# Varying a nanobody against an archaeal PIN domain

A lone aspartate sits in a loop at a binding site otherwise built from helices, where aromatic and aliphatic side chains lie among charged ones. The site belongs to a PIN domain-containing protein from Archaea, and the binder is a nanobody (VHH). All structures and binding effects described here are computed predictions rather than measurements.

Target sequence: MKLIVDANILFAGLIKEGSTAELLISDKLQLFAPEFLFAEFTKYKDVILRKTHRNEEEFNNFLETLKEQISVVPKKEITPFMDEADKISPDPKDTIYLALAIALKSNIWSNDGKLKQGQDKITIYSTVELIKKTNIIKTNL

Starting nanobody: QLQLVESGGGLVQAGGSMRLSCAASRNEGIQVMGWHRQAPGKQRELVAKIVEDYTFYADSVKGRFTISRDNTKNTVYLQMNSLKVEDTAVYYCAAFLLFDDYVYWGQGTQVTVSS

In silico complex, binder last:
């Protein structure tokens, strides 16, 4: 299954061990992200470290793991689809993710309710929906 | 907390030019910056936005207005040329952060175009 990930999905994987982190490293998902996302996540490192109480080594190891699991898409591959995406974007922050989804003919993994409800061209999976749709995460119940 | 401070507004004659500036208190985590405007009795409308290097303009200002960002990416500018009376409005700077679901607004700056 092809999925575009947003910034909050990556942040949730760093904050705590759990379903988001397990899904992010699964080889059953084909994950994509826009190039700018990793650059911005690096700029936000000091805020993330304070909020998560993680050290810099843990943050860097997480990013290296994600770079191996997630295909980073250059902005030149996204550019041709930005105008089309802007027409359907519920918020200005959604445009780049929608453009990438159009370019790759992919779904988006996001917990953003406005993105899910504000357009119907691209399928948006929440983390809960993704868990239900896949058999990646197991319970011992 | 993000703060946005606009400057550069004022009175200008029709056909004239004006440059607005918006300084952000920080640059980390900013996904989108842009300009909106609100004329008296009208709804606030998007004028221009910049997402990384991509620029978007309302049809009413395309070809007349240019949005740009400096090398630090803490400041966004709106160059307004060939100004019309209908461009008269309060202009607001806006920013969207990676992790927030709401937009940050500046206090606004008045632009008045006289005939």
């Amino acid at each position: 299954m092809k999925l575009i990930v947003d910034a909050n999905i990556l942040f949730a994987g760093l904050i705590k061990e759990g379903s988001t982190a397990e899904l992010l490293i699964s080889d059953k998902l084909q994950l994509f992200a826009p190039e700018f996302l990793f650059a911005e996540f690096t700029k936000y490192k000091d805020v993330i470290l304070r909020k998560t109480h993680r050290n810099e080594e843990e943050f860097n190891n997480f990013l290296e793991t994600l770079k191996e699991q997630i295909s980073v898409v250059p902005k030149k591959e996204i550019t041709p689809f930005m105008d089309e995406a802007d027409k359907i974007s519920p918020d200005p922050k959604d445009t780049i993710y929608l453009a990438l989804a159009i370019a790759l003919k992919s779904n988006i993994w996001s917990n953003d309710g406005k993105l899910k409800q504000g357009q119907d061209k691209i399928t948006i999976y929440s983390t809960v929906e993704l868990i239900k749709k896949t058999n990646i995460i197991k319970t011992n119940l | 907390q993000l703060q946005l401070v606009e400057s550069g507004g004022g009175l200008v004659q029709a056909g004239g030019s004006m440059r607005l500036s918006c300084a952000a208190s920080r640059n980390e985590g900013i996904q989108v910056m842009g300009w909106h405007r609100q004329a008296p009795g009208k709804q606030r409308e998007l004028v221009a936005k910049i997402v990384e290097d991509y620029t978007f303009y309302a049809d009413s200002v395309k070809g007349r207005f240019t949005i740009s960002r400096d090398n630090t990416k803490n400041t966004v500018y709106l160059q307004m040329n060939s100004l019309k009376v209908e461009d008269t409005a309060v202009y607001y700077c806006a920013a969207f952060l990676l992790f927030d679901d709401y937009v940050y607004w500046g206090q606004g700056t008045q632009v008045t175009v006289s005939s």

Numbering runs sequentially along each chain and follows no antibody scheme. In the starting model, the nanobody's CDR2 loop lies against target residues K75, T79, M82 and D86. CDR3 reaches from the target's loop aspartate, D91, to its F41 and Y44, while CDR1 meets target residues including F36, Y44 and K93. Each mutant is made from the best design so far and compared with it.

## Y54W

Y54W, in CDR2, makes predicted binding stronger. The tyrosine rests against target K75, T79 and M82, with hydrogen bonds to T79 and the K75 backbone. Tryptophan gives up the backbone bond but keeps the rest, and also reaches target I78 and I96. Its larger ring probably covers this nonpolar patch more fully. The substitution is carried forward.

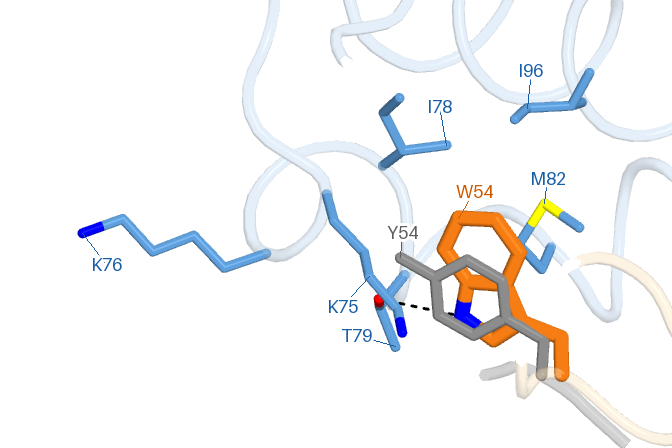
Y54W beside target K75, I78, T79, M82 and I96, with the old side chain in gray, the new one in orange and target residues in blue. These views use one predicted model apiece and draw its polar contacts as dashes; only those that persist from model to model count as bonds in the text.

## G29D

Predicted binding is far weaker with G29D in CDR1. The glycine only grazes target E40 and Y44, and the mutant cannot be placed reliably on the target, so its contacts are unknown. An aspartate might be repelled by E40, or the loop may need glycine's small size and backbone freedom. Glycine stays.

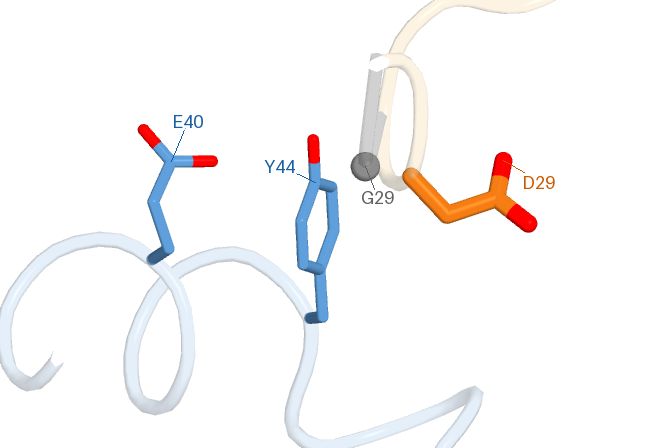
G29D with target E40 and Y44.

## V103Y

The CDR3 substitution V103Y strengthens predicted binding. Valine makes no lasting contact, whereas tyrosine lies against target D91 and hydrogen-bonds to both D91 and the backbone of target K93. These bonds appear to outweigh the packing lost elsewhere, as binder F96 leaves target D91 and P92 and binder F99 leaves target F11. Y103 joins W54 in the best design so far.

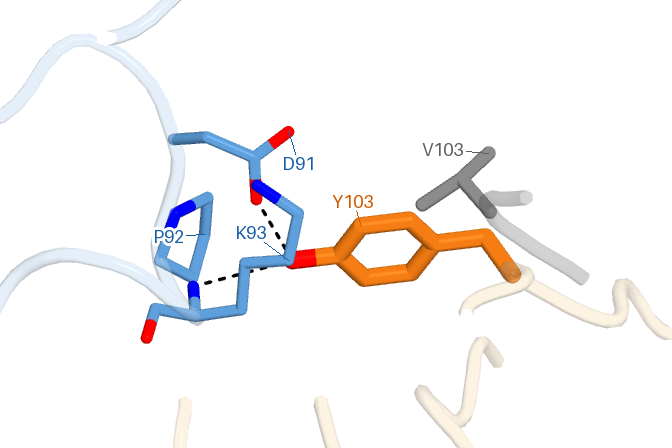
V103Y next to target D91, P92 and K93.

## L98F

With L98F in CDR3, predicted binding weakens. Leucine touches target A7 and E40. Phenylalanine keeps both and adds target F36 and F41, while binder F99 regains target F11. The contacts do not explain the loss, though the rigid ring may be an awkward fit. Touching more residues need not improve a design, and leucine is retained.

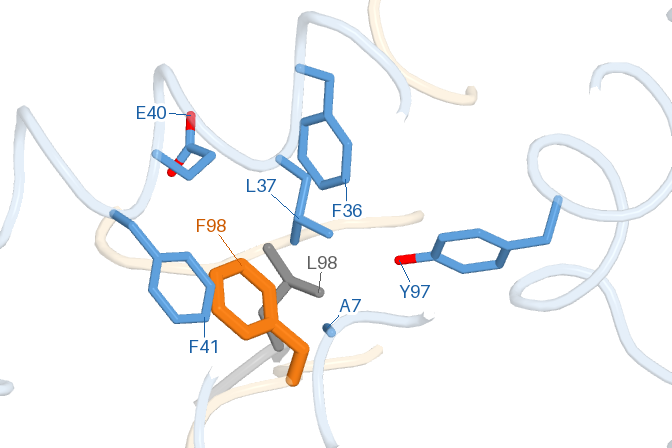
L98F among target A7, F36, E40 and F41.

## F99I

F99I, at the next CDR3 position, gives weaker predicted binding. In the best design so far, the phenylalanine lies against target E40, F41, Y44 and I48. Isoleucine holds on to only I48 of these and meets target F11 and V47 instead. Both side chains are hydrophobic, so shape is the likely difference: the shorter, branched one seems unable to span the same surface. The substitution is dropped.

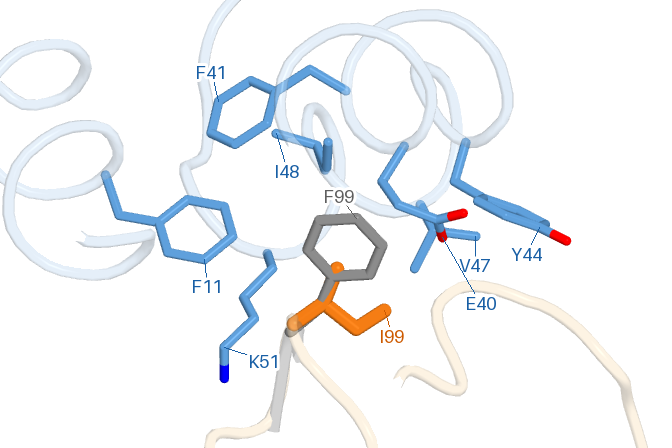
F99I with target F11, E40, F41, Y44, V47 and I48.

## E52P

The E52P mutant, altered in CDR2, is predicted to bind more weakly. Glutamate leans on target F36, while proline finds no stable partner. The effect spreads: binder W54 loses its contact with target K75 and its hydrogen bond to target T79, and binder V32 parts from target K93. Proline restricts the backbone and may distort the loop that presents W54. E52 remains.

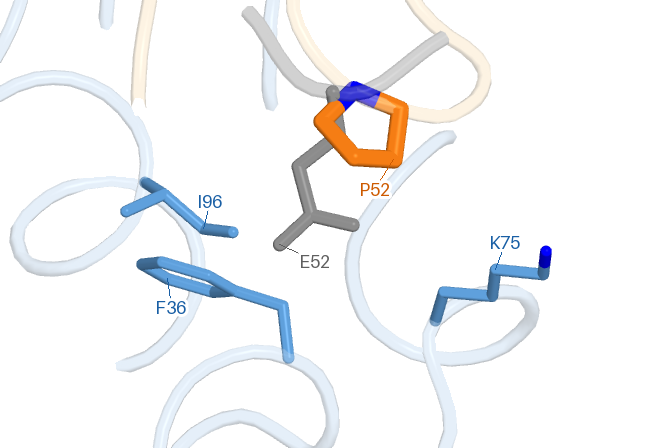
E52P near target F36, K75 and I96.

## Y103F

Y103F leaves predicted binding far weaker. Phenylalanine still sits against target D91, P92 and K93, but the hydrogen bonds to D91 and the K93 backbone are gone. Because the two side chains differ only by a hydroxyl, this comparison points to that group as the source of tyrosine's advantage. Covering a carboxylate without offering it a polar partner is probably costly as well. Tyrosine is kept.

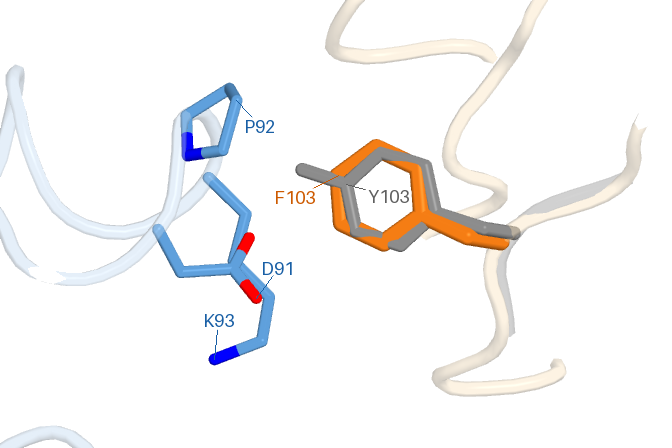
Y103F beside target D91, P92 and K93.

## F99M

Predicted binding is about the same with F99M. Methionine preserves the packing against target E40, F41 and I48, loses target Y44, and forms a backbone hydrogen bond to target K51. In CDR1, the G29 backbone gains a bond to target Y44, while Q31 loses its packing against target K93. A long, flexible, nonpolar chain seems able to stand in for the ring where isoleucine cannot. With no clear gain, F99 stays.

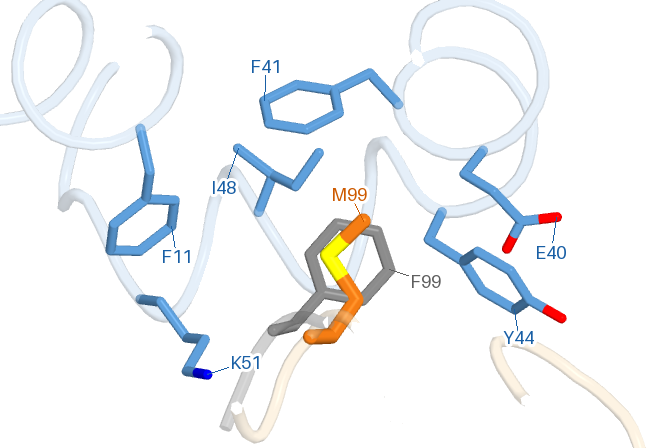
F99M among target E40, F41, Y44, I48 and K51.

## Y103R

Y103R weakens predicted binding. Arginine forms a salt bridge with target D91 but lacks tyrosine's bond to the K93 backbone. Binder Q31 also loses its hold on target K93, and binder F99 leaves target Y44, although binder N27 and F96 gain contacts. Matching the aspartate's charge apparently does not replace tyrosine's fit to both partners, and the mutant is set aside.

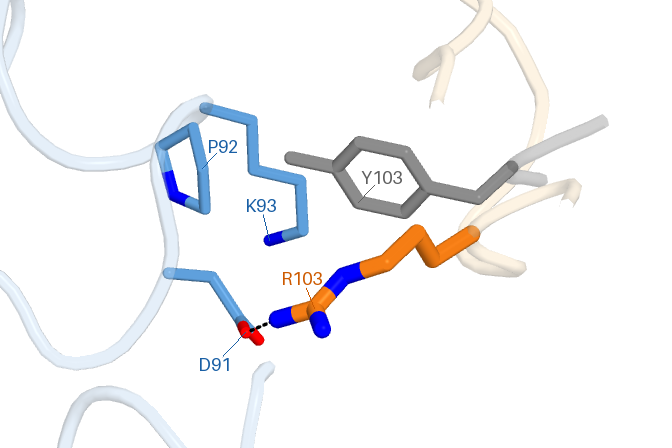
Y103R with target D91, P92 and K93.

## F96N

The CDR3 substitution F96N leaves predicted binding essentially unchanged. Asparagine touches target K93, as phenylalanine does, which suggests that an aromatic ring is dispensable here. Other contacts shift in both directions: binder Q31, for example, trades target K93 for a hydrogen bond to target Y97, and binder D101 loses its bond to target N8. The best design so far keeps F96.

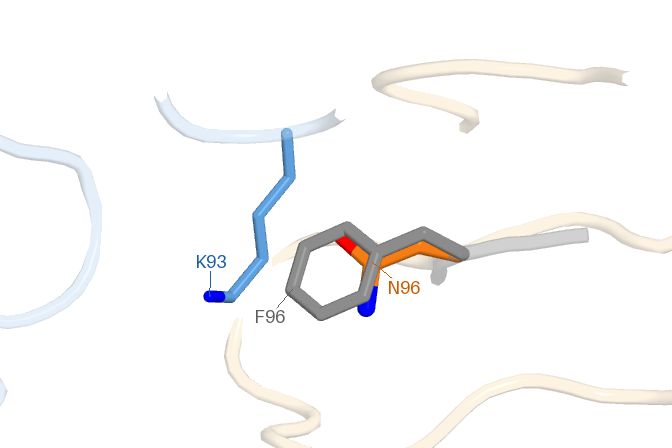
F96N next to target K93.

## D101G

D101G, also in CDR3, makes no appreciable difference to predicted binding. The aspartate touches and hydrogen-bonds to target N8, whereas glycine has no consistent contact. Meanwhile binder F99 picks up target F11 and K51. Either that packing compensates or the bond is worth little, as is common for polar groups that water can satisfy equally well. The substitution is not adopted.

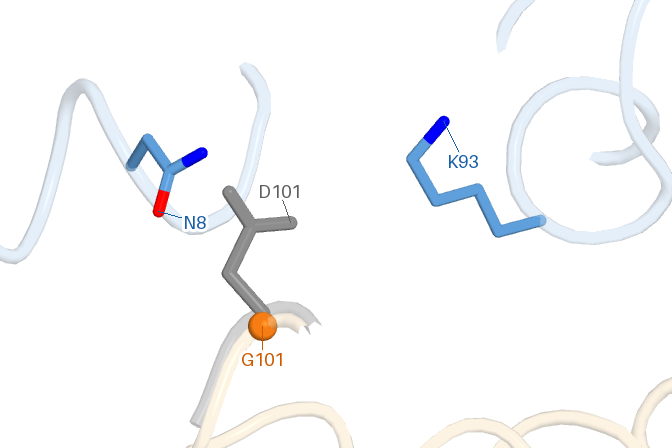
D101G with target N8 and K93.

## F96W

Weaker predicted binding follows from F96W. Tryptophan keeps the contact with target K93 and extends to target D91, but binder Y103 loses both its packing and its hydrogen bond there. Binder D101 also loses its bond to target N8. Since the smaller asparagine is tolerated, a plausible reading is that the bulky ring displaces a more useful neighbor. F96 is retained.

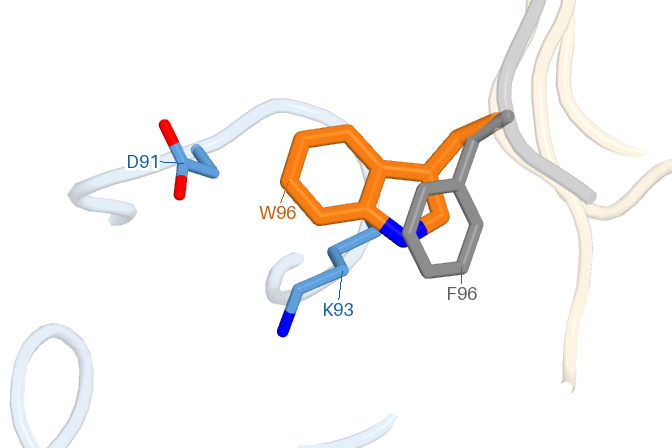
F96W beside target D91 and K93.

## E52W/F96Q

Together, E52W and F96Q leave predicted binding about where it is. In CDR2, tryptophan keeps target F36 and adds target E40 and I96. In CDR3, glutamine stays against target K93 and hydrogen-bonds to its backbone and to target D91. However, binder Q31 loses target F36 and its own bond to the K93 backbone. The substitutions may each be neutral or may cancel, and neither is carried forward.

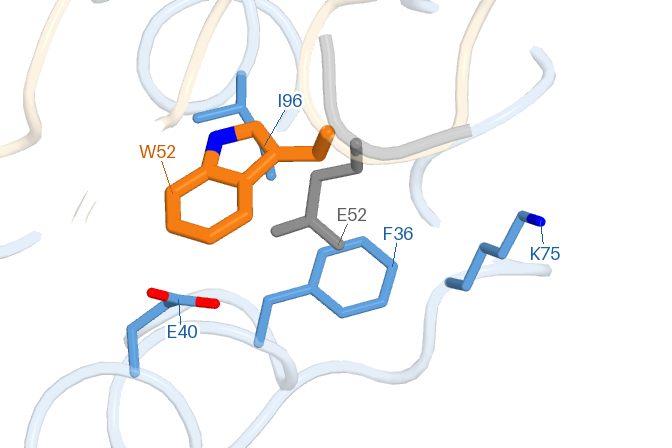
E52W among target F36, E40, K75 and I96.

## Y103H

The Y103H mutant has weaker predicted binding. Histidine hydrogen-bonds to target D91 but lacks tyrosine's packing there and its bond to the K93 backbone. Histidine and arginine both keep a polar link to D91, and both cost less than phenylalanine, which has none. The pattern suggests that this position needs a donor with the reach and shape to engage both partners, so Y103 stays.

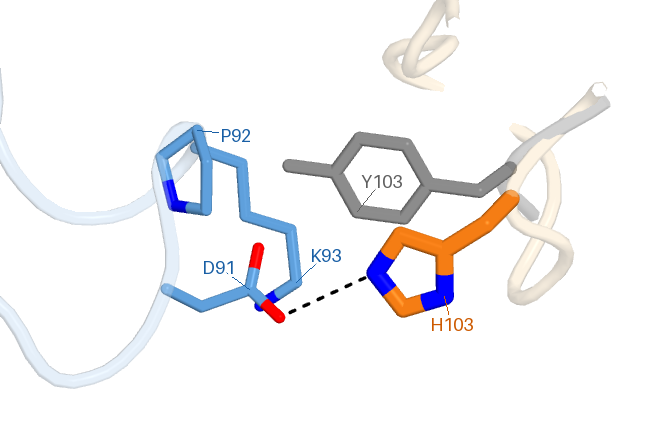
Y103H near target D91, P92 and K93.

## D53I/L98I

Predicted binding grows stronger with D53I/L98I. In CDR2, isoleucine replaces a salt bridge to target K75 with packing, which lysine's long hydrocarbon stem can support. In CDR3, I98 keeps target A7 and exchanges target E40 for F36. Elsewhere, the binder's N27 backbone bonds to target Y44, and binder V51 and F99 pick up target M82 and F11, respectively. Better nonpolar fit may explain the gain, but neither substitution is tested alone, so the credit belongs to the pair. Both enter the best design so far.

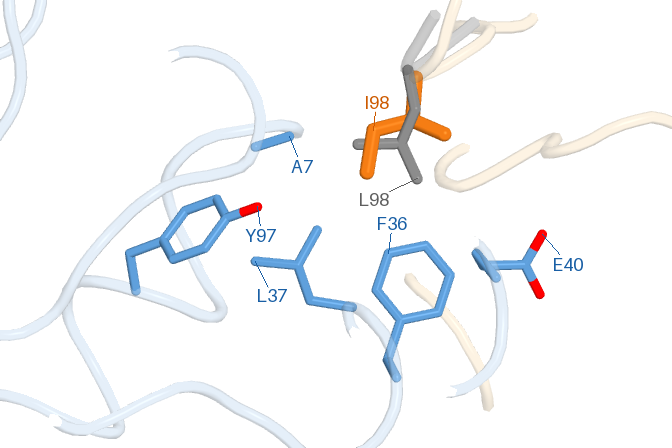
L98I with target A7, F36, L37, E40 and Y97.

## E52A/F99T

E52A/F99T makes predicted binding much weaker. Alanine still touches target F36, as glutamate does. Threonine keeps target Y44 and gains a backbone hydrogen bond to target K51, but gives up target F11, E40, F41 and I48. That lost packing is a likely cause and agrees with the other mutants at position 99, although a contribution from E52A cannot be excluded. Both substitutions are discarded.

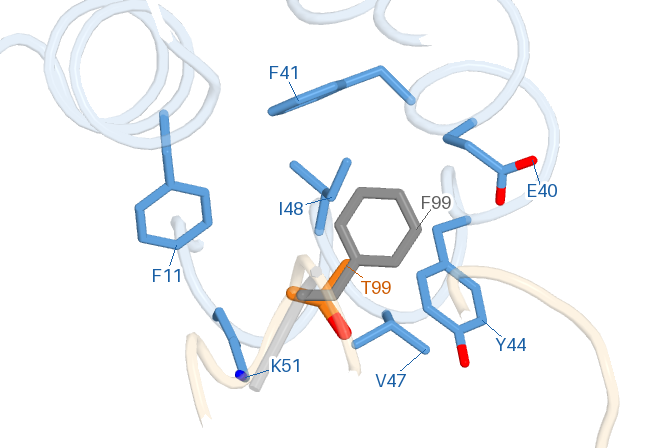
F99T among target F11, E40, F41, Y44, I48 and K51.

## W54V/F99R

With W54V/F99R, predicted binding is far weaker. The model yields no trustworthy arrangement of the complex, so only the old contacts can guide an explanation. Valine is probably too small to cover tryptophan's patch around target M82 and I96, and arginine would bring a charge to the nonpolar surface around target F41 and I48. Their effects cannot be separated, and the design keeps W54 and F99.

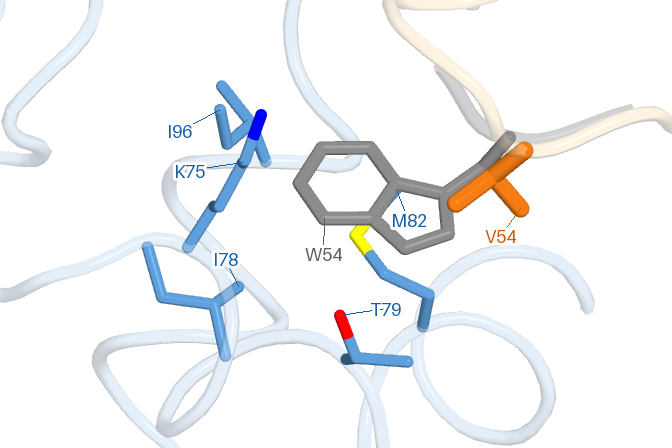
W54V, laid onto the earlier design's pose, with target K75, I78, T79, M82 and I96.

## V51Q

V51Q, in CDR2, yields stronger predicted binding. Valine touches target M82, while the longer glutamine lies against target I96. Binder K49 gains a hydrogen bond to target T95, and binder F56 and Q31 gain packing against target D83 and K93, respectively. Binder E52 and F99 release target F36 and F11. Glutamine itself shows no hydrogen bond to the target, so the benefit may come from how its neighbors settle. The substitution is kept.

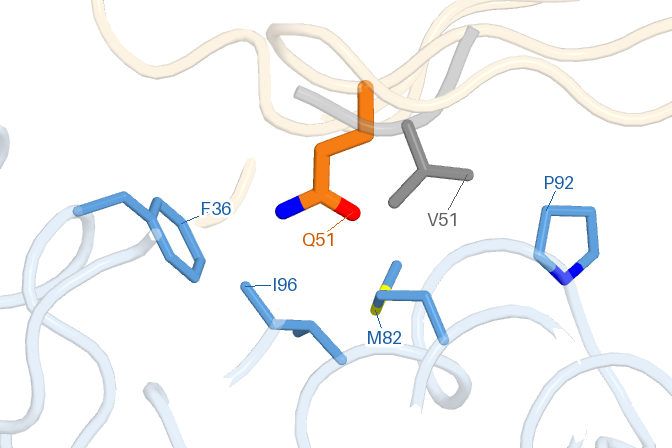
V51Q beside target F36, M82, P92 and I96.

## V51Q/D53I/Y54W/L98I/V103Y

The best design overall combines V51Q/D53I/Y54W/L98I/V103Y. Its predicted binding is far stronger than that of the starting nanobody, and its interface is modelled with confidence.

Final nanobody: QLQLVESGGGLVQAGGSMRLSCAASRNEGIQVMGWHRQAPGKQRELVAKIQEIWTFYADSVKGRFTISRDNTKNTVYLQMNSLKVEDTAVYYCAAFLIFDDYYYWGQGTQVTVSS

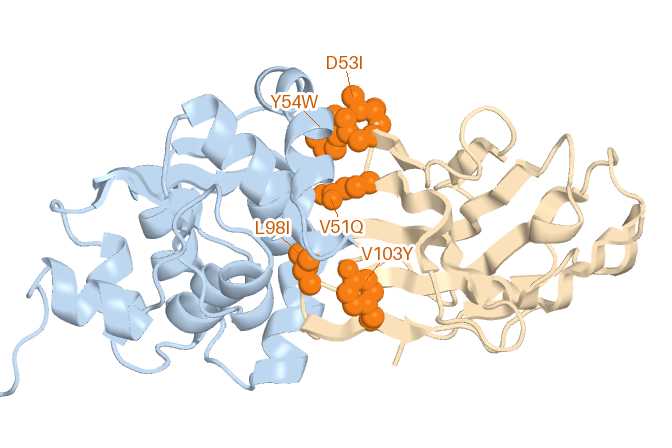
The whole final complex, with the target in pale blue, the binder in pale orange and the side chains that differ from the start as orange spheres.

## What this target wants from a binder

The predictions favor two large hydrophobic side chains and a precisely placed polar one. Tryptophan at binder position 54 covers the target's K75, T79, M82 and I96. Phenylalanine at 99 spans target E40, F41, Y44 and I48, with methionine doing about as well. Tyrosine at 103 hydrogen-bonds to both target D91 and the K93 backbone, which none of the other residues tried there achieves.

Around these anchors, the models prefer glutamine at binder position 51 and isoleucines at 53 and 98, the latter two judged only as a pair. Positions 96 and 101 are more forgiving, accepting asparagine and glycine, respectively, with little predicted change.

The predictions disfavor aspartate in place of binder G29, proline at 52, and added bulk in the form of tryptophan at 96 or phenylalanine at 98. They also argue against short, branched side chains at 99, against shrinking 54 while placing a charge at 99, and against removing the hydroxyl of Y103 that meets the target's loop aspartate.